# Side-chain chemistry in a nanobody against a DUF3783 domain-containing protein

The site on this DUF3783 domain-containing protein posed a mixed chemical problem. A helix exposed leucine, phenylalanine and methionine side chains close to lysine and arginine, and neighbouring loops carried charges of both signs. Covering nonpolar groups is generally favorable, but stripping water from nearby charges has a cost.

Target sequence: MKRLMTVNLALEQKSAVQDICSDIGAECVDIQRKHYGMKVGSLCDTADISGCGDETGQTEDLSMDMLIFDGVSSKELDIFLERYKKTGLPAVRLKSVVTRSNREWTVQQLYSELAKEYLFYRMRGM

Starting nanobody sequence: QVQLQESGGGLVQPGGSLRLSCAASGFTSGYSLDSWVRQAPGEGREWVSAIMRSGRVIYYADSVKGRFTIARDNVKNTLYLLMDSLKSDDTAVYYCARFIDNSRTRKGTLIWGQGTQVTVSS

Here is the predicted structure of the unmutated complex.
Amino acid sequence: MKRLMTVNLALEQKSAVQDICSDIGAECVDIQRKHYGMKVGSLCDTADISGCGDETGQTEDLSMDMLIFDGVSSKELDIFLERYKKTGLPAVRLKSVVTRSNREWTVQQLYSELAKEYLFYRMRGM
Amino acid sequence: QVQLQESGGGLVQPGGSLRLSCAASGFTSGYSLDSWVRQAPGEGREWVSAIMRSGRVIYYADSVKGRFTIARDNVKNTLYLLMDSLKSDDTAVYYCARFIDNSRTRKGTLIWGQGTQVTVSS
Repeated sequence: MKRLMTVNLALEQKSAVQDICSDIGAECVDIQRKHYGMKVGSLCDTADISGCGDETGQTEDLSMDMLIFDGVSSKELDIFLERYKKTGLPAVRLKSVVTRSNREWTVQQLYSELAKEYLFYRMRGM
Repeated sequence: QVQLQESGGGLVQPGGSLRLSCAASGFTSGYSLDSWVRQAPGEGREWVSAIMRSGRVIYYADSVKGRFTIARDNVKNTLYLLMDSLKSDDTAVYYCARFIDNSRTRKGTLIWGQGTQVTVSS
């Protein structure tokens, strides 16, 4: 239904996200390295991903923190962002909602697209 | 600390080609984006092209698209700009720049080279 997927969040960040997910009725699911080669849509549609994935190392190291929102309304997203900001924790750098087009991308592909946008935006703002 | 040094600039006729190089010394911790920026006389700086550490090209200015190619050699830690079909409007000082996003502090640092002059004149 509603799912928030976390990638490379620090422990404190992950705890805060889990608390907010509980408040908005979203399932908080942590994406592990073995999932990086899976399609975003598959991770959204699979009830229990703990047995999924491939640990044989087809993936690059994805070291930036990322959040992926599936089935979350605009209002719920605003609530999440405001609540997270109030924690005082460092902002999560990469954020995306699931769309029809990015459902077909792997987690690694989504990460790469978000990372390039984030880094270029940051560089030009210097 | 990272230091950047450009080379390969010079005087060339319209239609000519040049290859700029930017040698990086030192190490980078964090995420980085390498770019070429140019500044023509009396004008502000213009972003020309940018490439991620992974080798993924993310930007070309419309004025150079199809004529310029950015590339990296990660073994030599060197950034290149291959410039073809040069025009008088390409006359500028060309700088390489490295943006580093510190993974712990979220602070950005933009490191510049010294610049290399490219002059396109008949």

All structures and binding outcomes described here were computed rather than measured. Residues are numbered sequentially along each chain, without an antibody numbering scheme. Each design was made from, and compared with, the best one so far, called the template.

## 1. D101S

Engineered into the template, the D101S change was predicted to loosen binding. Asp101, in the binder's CDR3 loop, had formed salt bridges with target Arg93 and Arg122 and a hydrogen bond to target Tyr118. The serine design could not be placed reliably, probably because a short, neutral side chain could not replace those charge pairs.

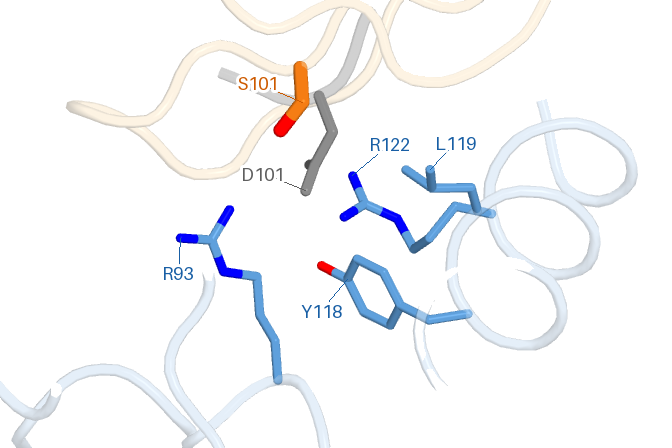
D101S overlaid on the template's pose, with the old side chain gray, the new one orange, and target Arg93, Tyr118, Leu119 and Arg122 blue. Here and below, any dashes link polar atoms that lie close in one sampled model; the discussion ignores those that don't recur across predictions.

## 2. L110T

The binder bearing L110T was expected to engage the target less tightly than the template did. Leu110 in CDR3 had rested against target Met126. Threonine, shorter and more polar, presumably covered that methionine poorly, although the design's binding geometry remained uncertain.

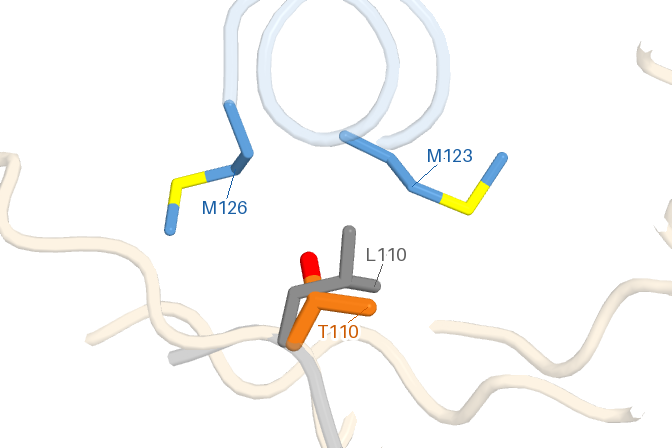
L110T overlaid on the template's pose, beside target Met123 and Met126.

## 3. Y31M

Y31M, compared with the template, was predicted to preserve affinity. At this CDR1 position, methionine lay against target Met64 and Leu119 just as tyrosine had, suggesting that these contacts did not require an aromatic ring. The template kept its tyrosine.

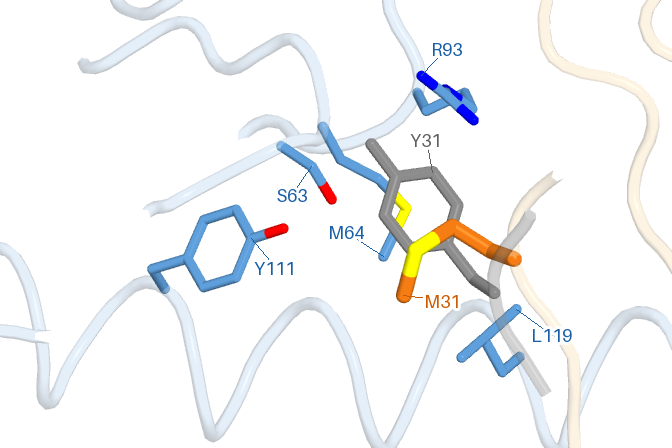
Y31M with target Ser63, Met64, Arg93 and Leu119.

## 4. L33K

Introducing L33K weakened the modelled binding. Leu33 in CDR1 had sat among target Leu119, Phe120 and Met123, on the nonpolar face of the helix. No dependable arrangement emerged with lysine, whose charge would probably have been costly to bury there.

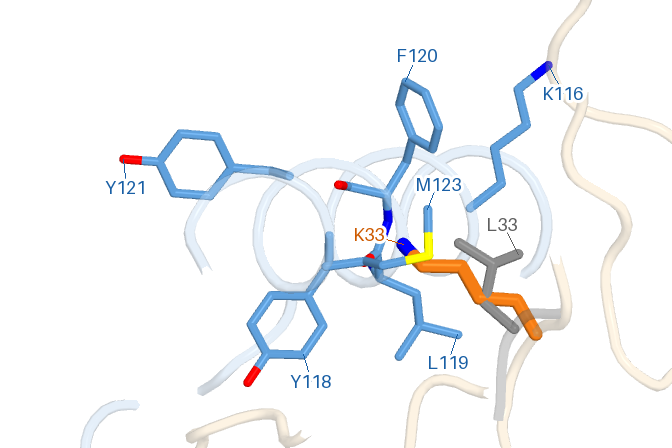
L33K superimposed on the template's pose, near target Leu119, Phe120 and Met123.

## 5. R106L

The design carrying R106L was computed to hold the target less tightly than the template did. Arg106 in CDR3 had made a salt bridge with target Asp65 and a hydrogen bond to the backbone of target Ala91. It had also packed against target Pro90 and Arg93, despite the latter's like charge. Leucine could supply neither polar bond, a likely reason why this design lacked a well-defined placement.

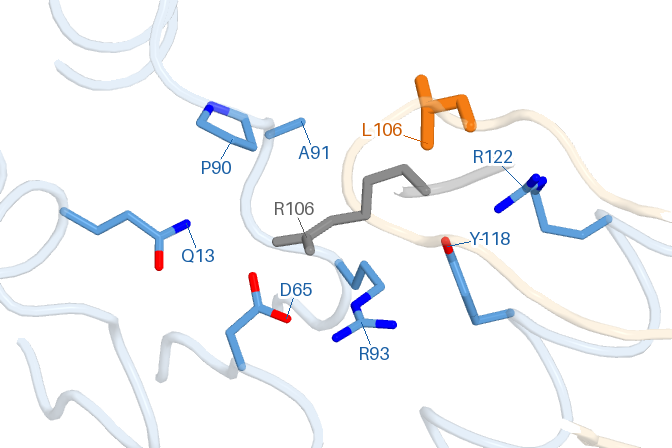
R106L superimposed on the template's pose, near target Asp65, Pro90, Ala91 and Arg93.

## 6. R56S

Relative to the template, R56S was predicted to enhance affinity. Arg56 in CDR2 had only grazed target Ser112, and serine made similarly marginal contact with target Lys116, so the contacts alone did not explain the gain. Removing a positive charge near that lysine may have helped. This design became the template.

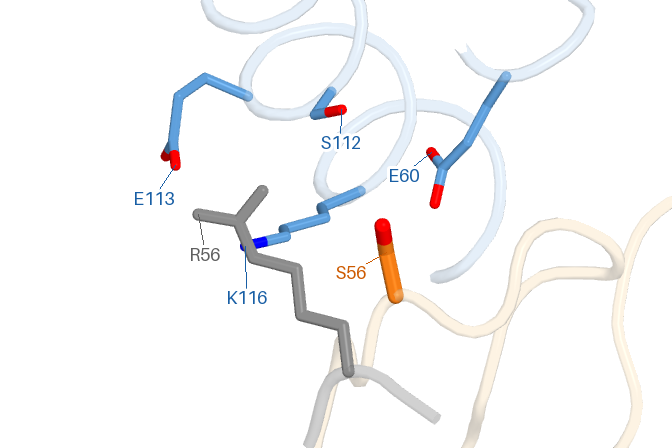
R56S with target Glu60, Ser112, Glu113 and Lys116.

## 7. T109R

Built into the new template, T109R loosened the predicted binding. Thr109 in CDR3 had scarcely reached target Met126, yet arginine left the binder without a reliable position on the target. So small a contact offered little explanation, though the added bulk or charge may have disturbed the loop.

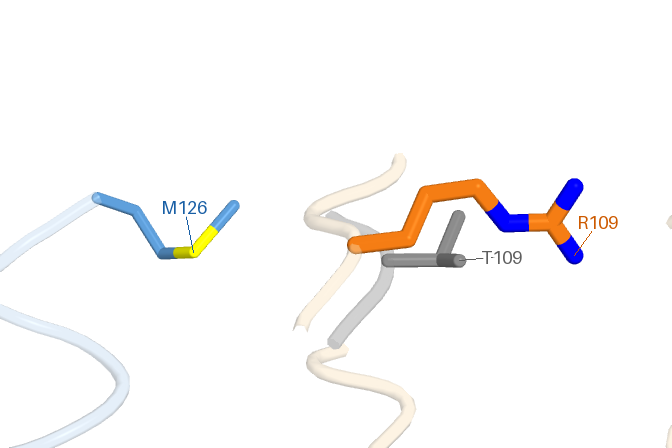
T109R beside target Met126.

## 8. L110V

With L110V, the binder was expected to engage the target less tightly than the template did. Leu110 had by now been touching both target Met123 and Met126, whereas the valine complex was poorly defined. Since nonpolar valine and polar threonine both fell short, leucine's reach or shape probably mattered beyond its hydrophobicity.

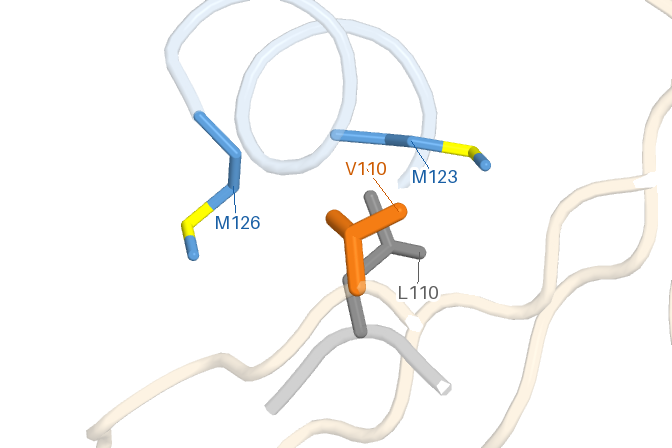
L110V with target Met123 and Met126.

## 9. I58A

I58A was predicted to raise affinity far above that of the template. Ile58 in CDR2 had contacted target Lys116 and Phe120, and alanine retained only the lysine contact. Elsewhere, binder Tyr31 gained a hydrogen bond to the backbone of target Ser63 and packing against Ser63 and Arg93. The smaller side chain may have allowed the whole binder to settle more favorably. I58A was carried forward alongside R56S.

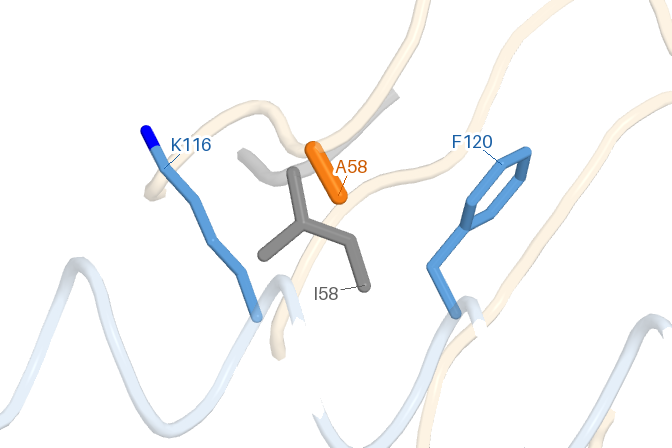
I58A with target Lys116 and Phe120.

## 10. G108F

Added to this template, G108F greatly weakened the computed binding. Gly108 in CDR3 had only brushed target Arg122 and Met126, while phenylalanine packed against both. Binder Ser32 and Arg106 also gained contacts with target Leu119 and Pro90, respectively, but binder Tyr31 lost its hold on target Ser63 and Met64. The new packing apparently came at a price, perhaps a shifted binder or strain in a loop that relied on glycine's flexibility.

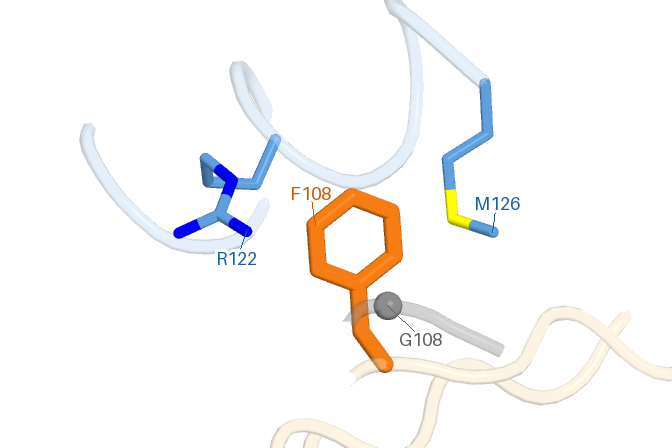
G108F with target Arg122 and Met126.

## 11. Y31V

The binder bearing Y31V was predicted to engage the target about as tightly as the template did. Valine kept the contacts with target Met64 and Leu119 but gave up those with Ser63 and Arg93. Binder Asp101 also lost its packing against target Tyr118, and binder Ser103 its backbone hydrogen bond to target Arg93. As with methionine, simple nonpolar contact seemed sufficient here. Tyr31 stayed in the template.

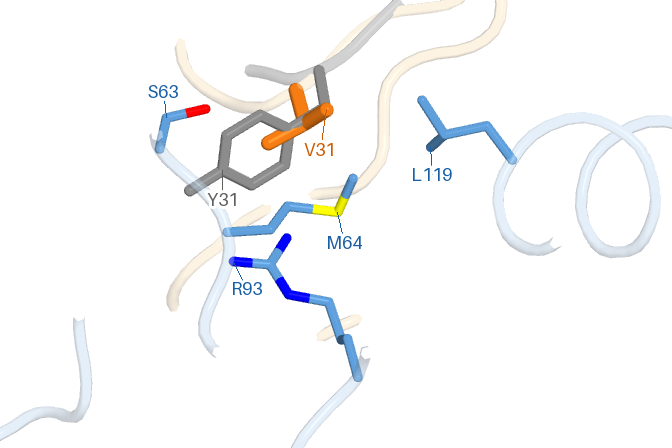
Y31V with target Ser63, Met64, Arg93 and Leu119.

## 12. L33M

L33M, compared with the template, was expected to reduce affinity. Methionine still met target Leu119, Phe120 and Met123, and binder Ser32 gained contact with that leucine, but binder Tyr31 parted from target Ser63 and Met64. The longer, more flexible side chain may have fitted the same patch less snugly.

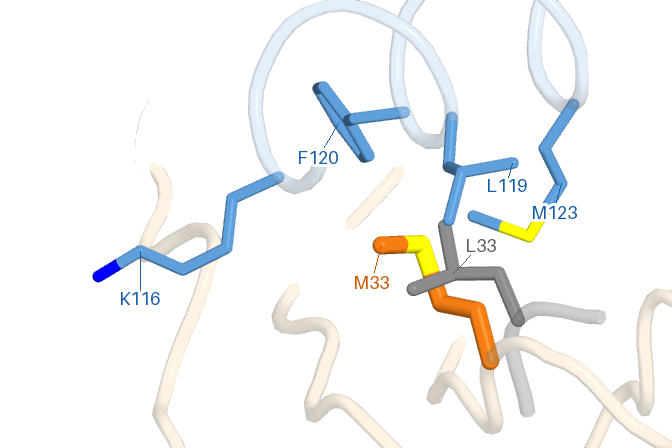
L33M with target Lys116, Leu119, Phe120 and Met123.

## 13. R106T

Placed in the template, R106T loosened the modelled binding. Threonine retained the backbone hydrogen bond to target Arg122 but lost arginine's interactions with target Asp65, Ala91 and Arg93. The backbone hydrogen bond from binder Ser103 to target Arg93 also disappeared. Together with R106L, this suggested that the position needed arginine's length and charged tip.

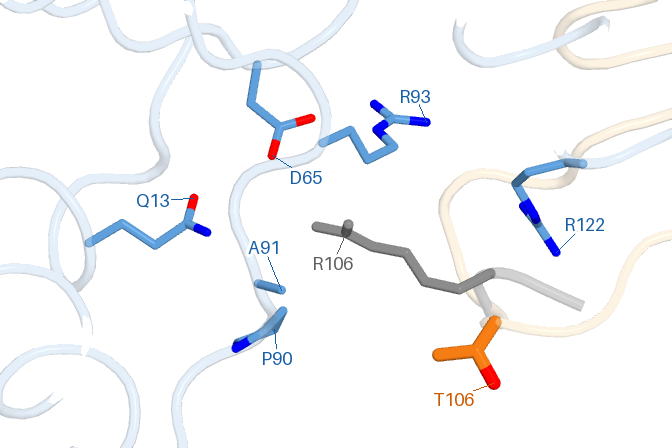
R106T with target Asp65, Ala91, Arg93 and Arg122.

## 14. L33V

The L33V design was computed to hold the target far less tightly than the template did. Valine kept leucine's contacts with target Leu119 and Met123 but no longer reached Phe120, probably leaving the patch incompletely covered. Leucine had thus outperformed charged, longer and shorter replacements.

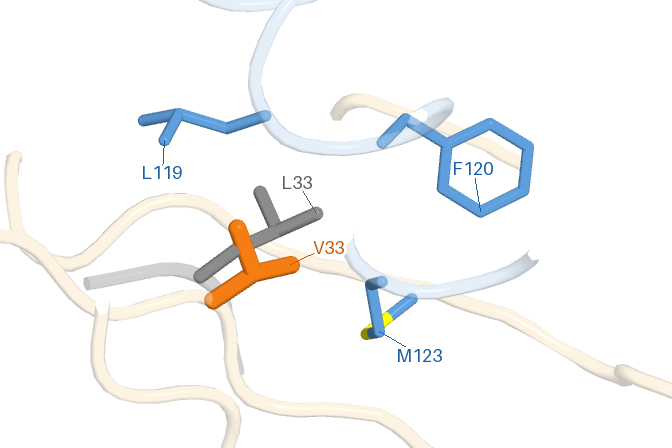
L33V with target Leu119, Phe120 and Met123.

## 15. D101E

Against the template, D101E was predicted to enhance affinity. Glutamate preserved the salt bridges with target Arg93 and Arg122, along with the hydrogen bond and packing at target Tyr118. In CDR2, binder Ser56 gained a hydrogen bond to target Lys116. The extra methylene group may have let the same charge pairs form with less strain. This change was kept.

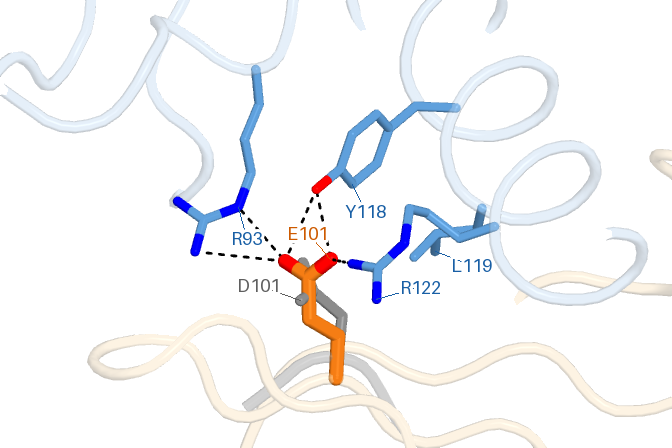
D101E with target Arg93, Tyr118, Leu119 and Arg122.

## What the predictions favored

The best design was R56S/I58A/D101E, which had a confidently modelled interface and was predicted to bind far better than the starting nanobody.

Final sequence: QVQLQESGGGLVQPGGSLRLSCAASGFTSGYSLDSWVRQAPGEGREWVSAIMRSGSVAYYADSVKGRFTIARDNVKNTLYLLMDSLKSDDTAVYYCARFIENSRTRKGTLIWGQGTQVTVSS

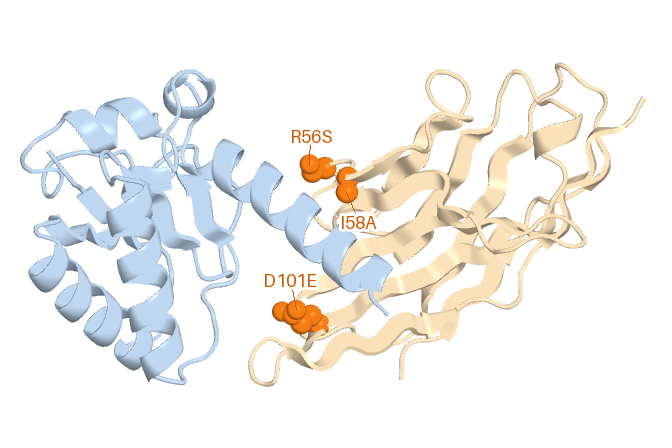
The final complex, with the target pale blue, the binder pale orange and the side chains of R56S/I58A/D101E as orange spheres.

The predictions favored a binder that covered the target's Leu119, Phe120, Met123 and Met126 with closely fitting nonpolar side chains. Leucine was the preferred residue tested at binder positions 33 and 110. Binder Trp47, Met52, Tyr59 and Phe99 shared this surface but were never varied, while position 31 accepted tyrosine, methionine or valine.

Beside that patch, the predictions favored long, complementary charges: binder Glu101 for target Arg93 and Arg122, and binder Arg106 for target Asp65. Near target Lys116, small residues did better, with serine at binder position 56 and alanine at 58. The changes to avoid were neutral replacements at 101 or 106, shorter side chains at 33 or 110, lysine or methionine at 33, a bulky ring at 108 and arginine at 109.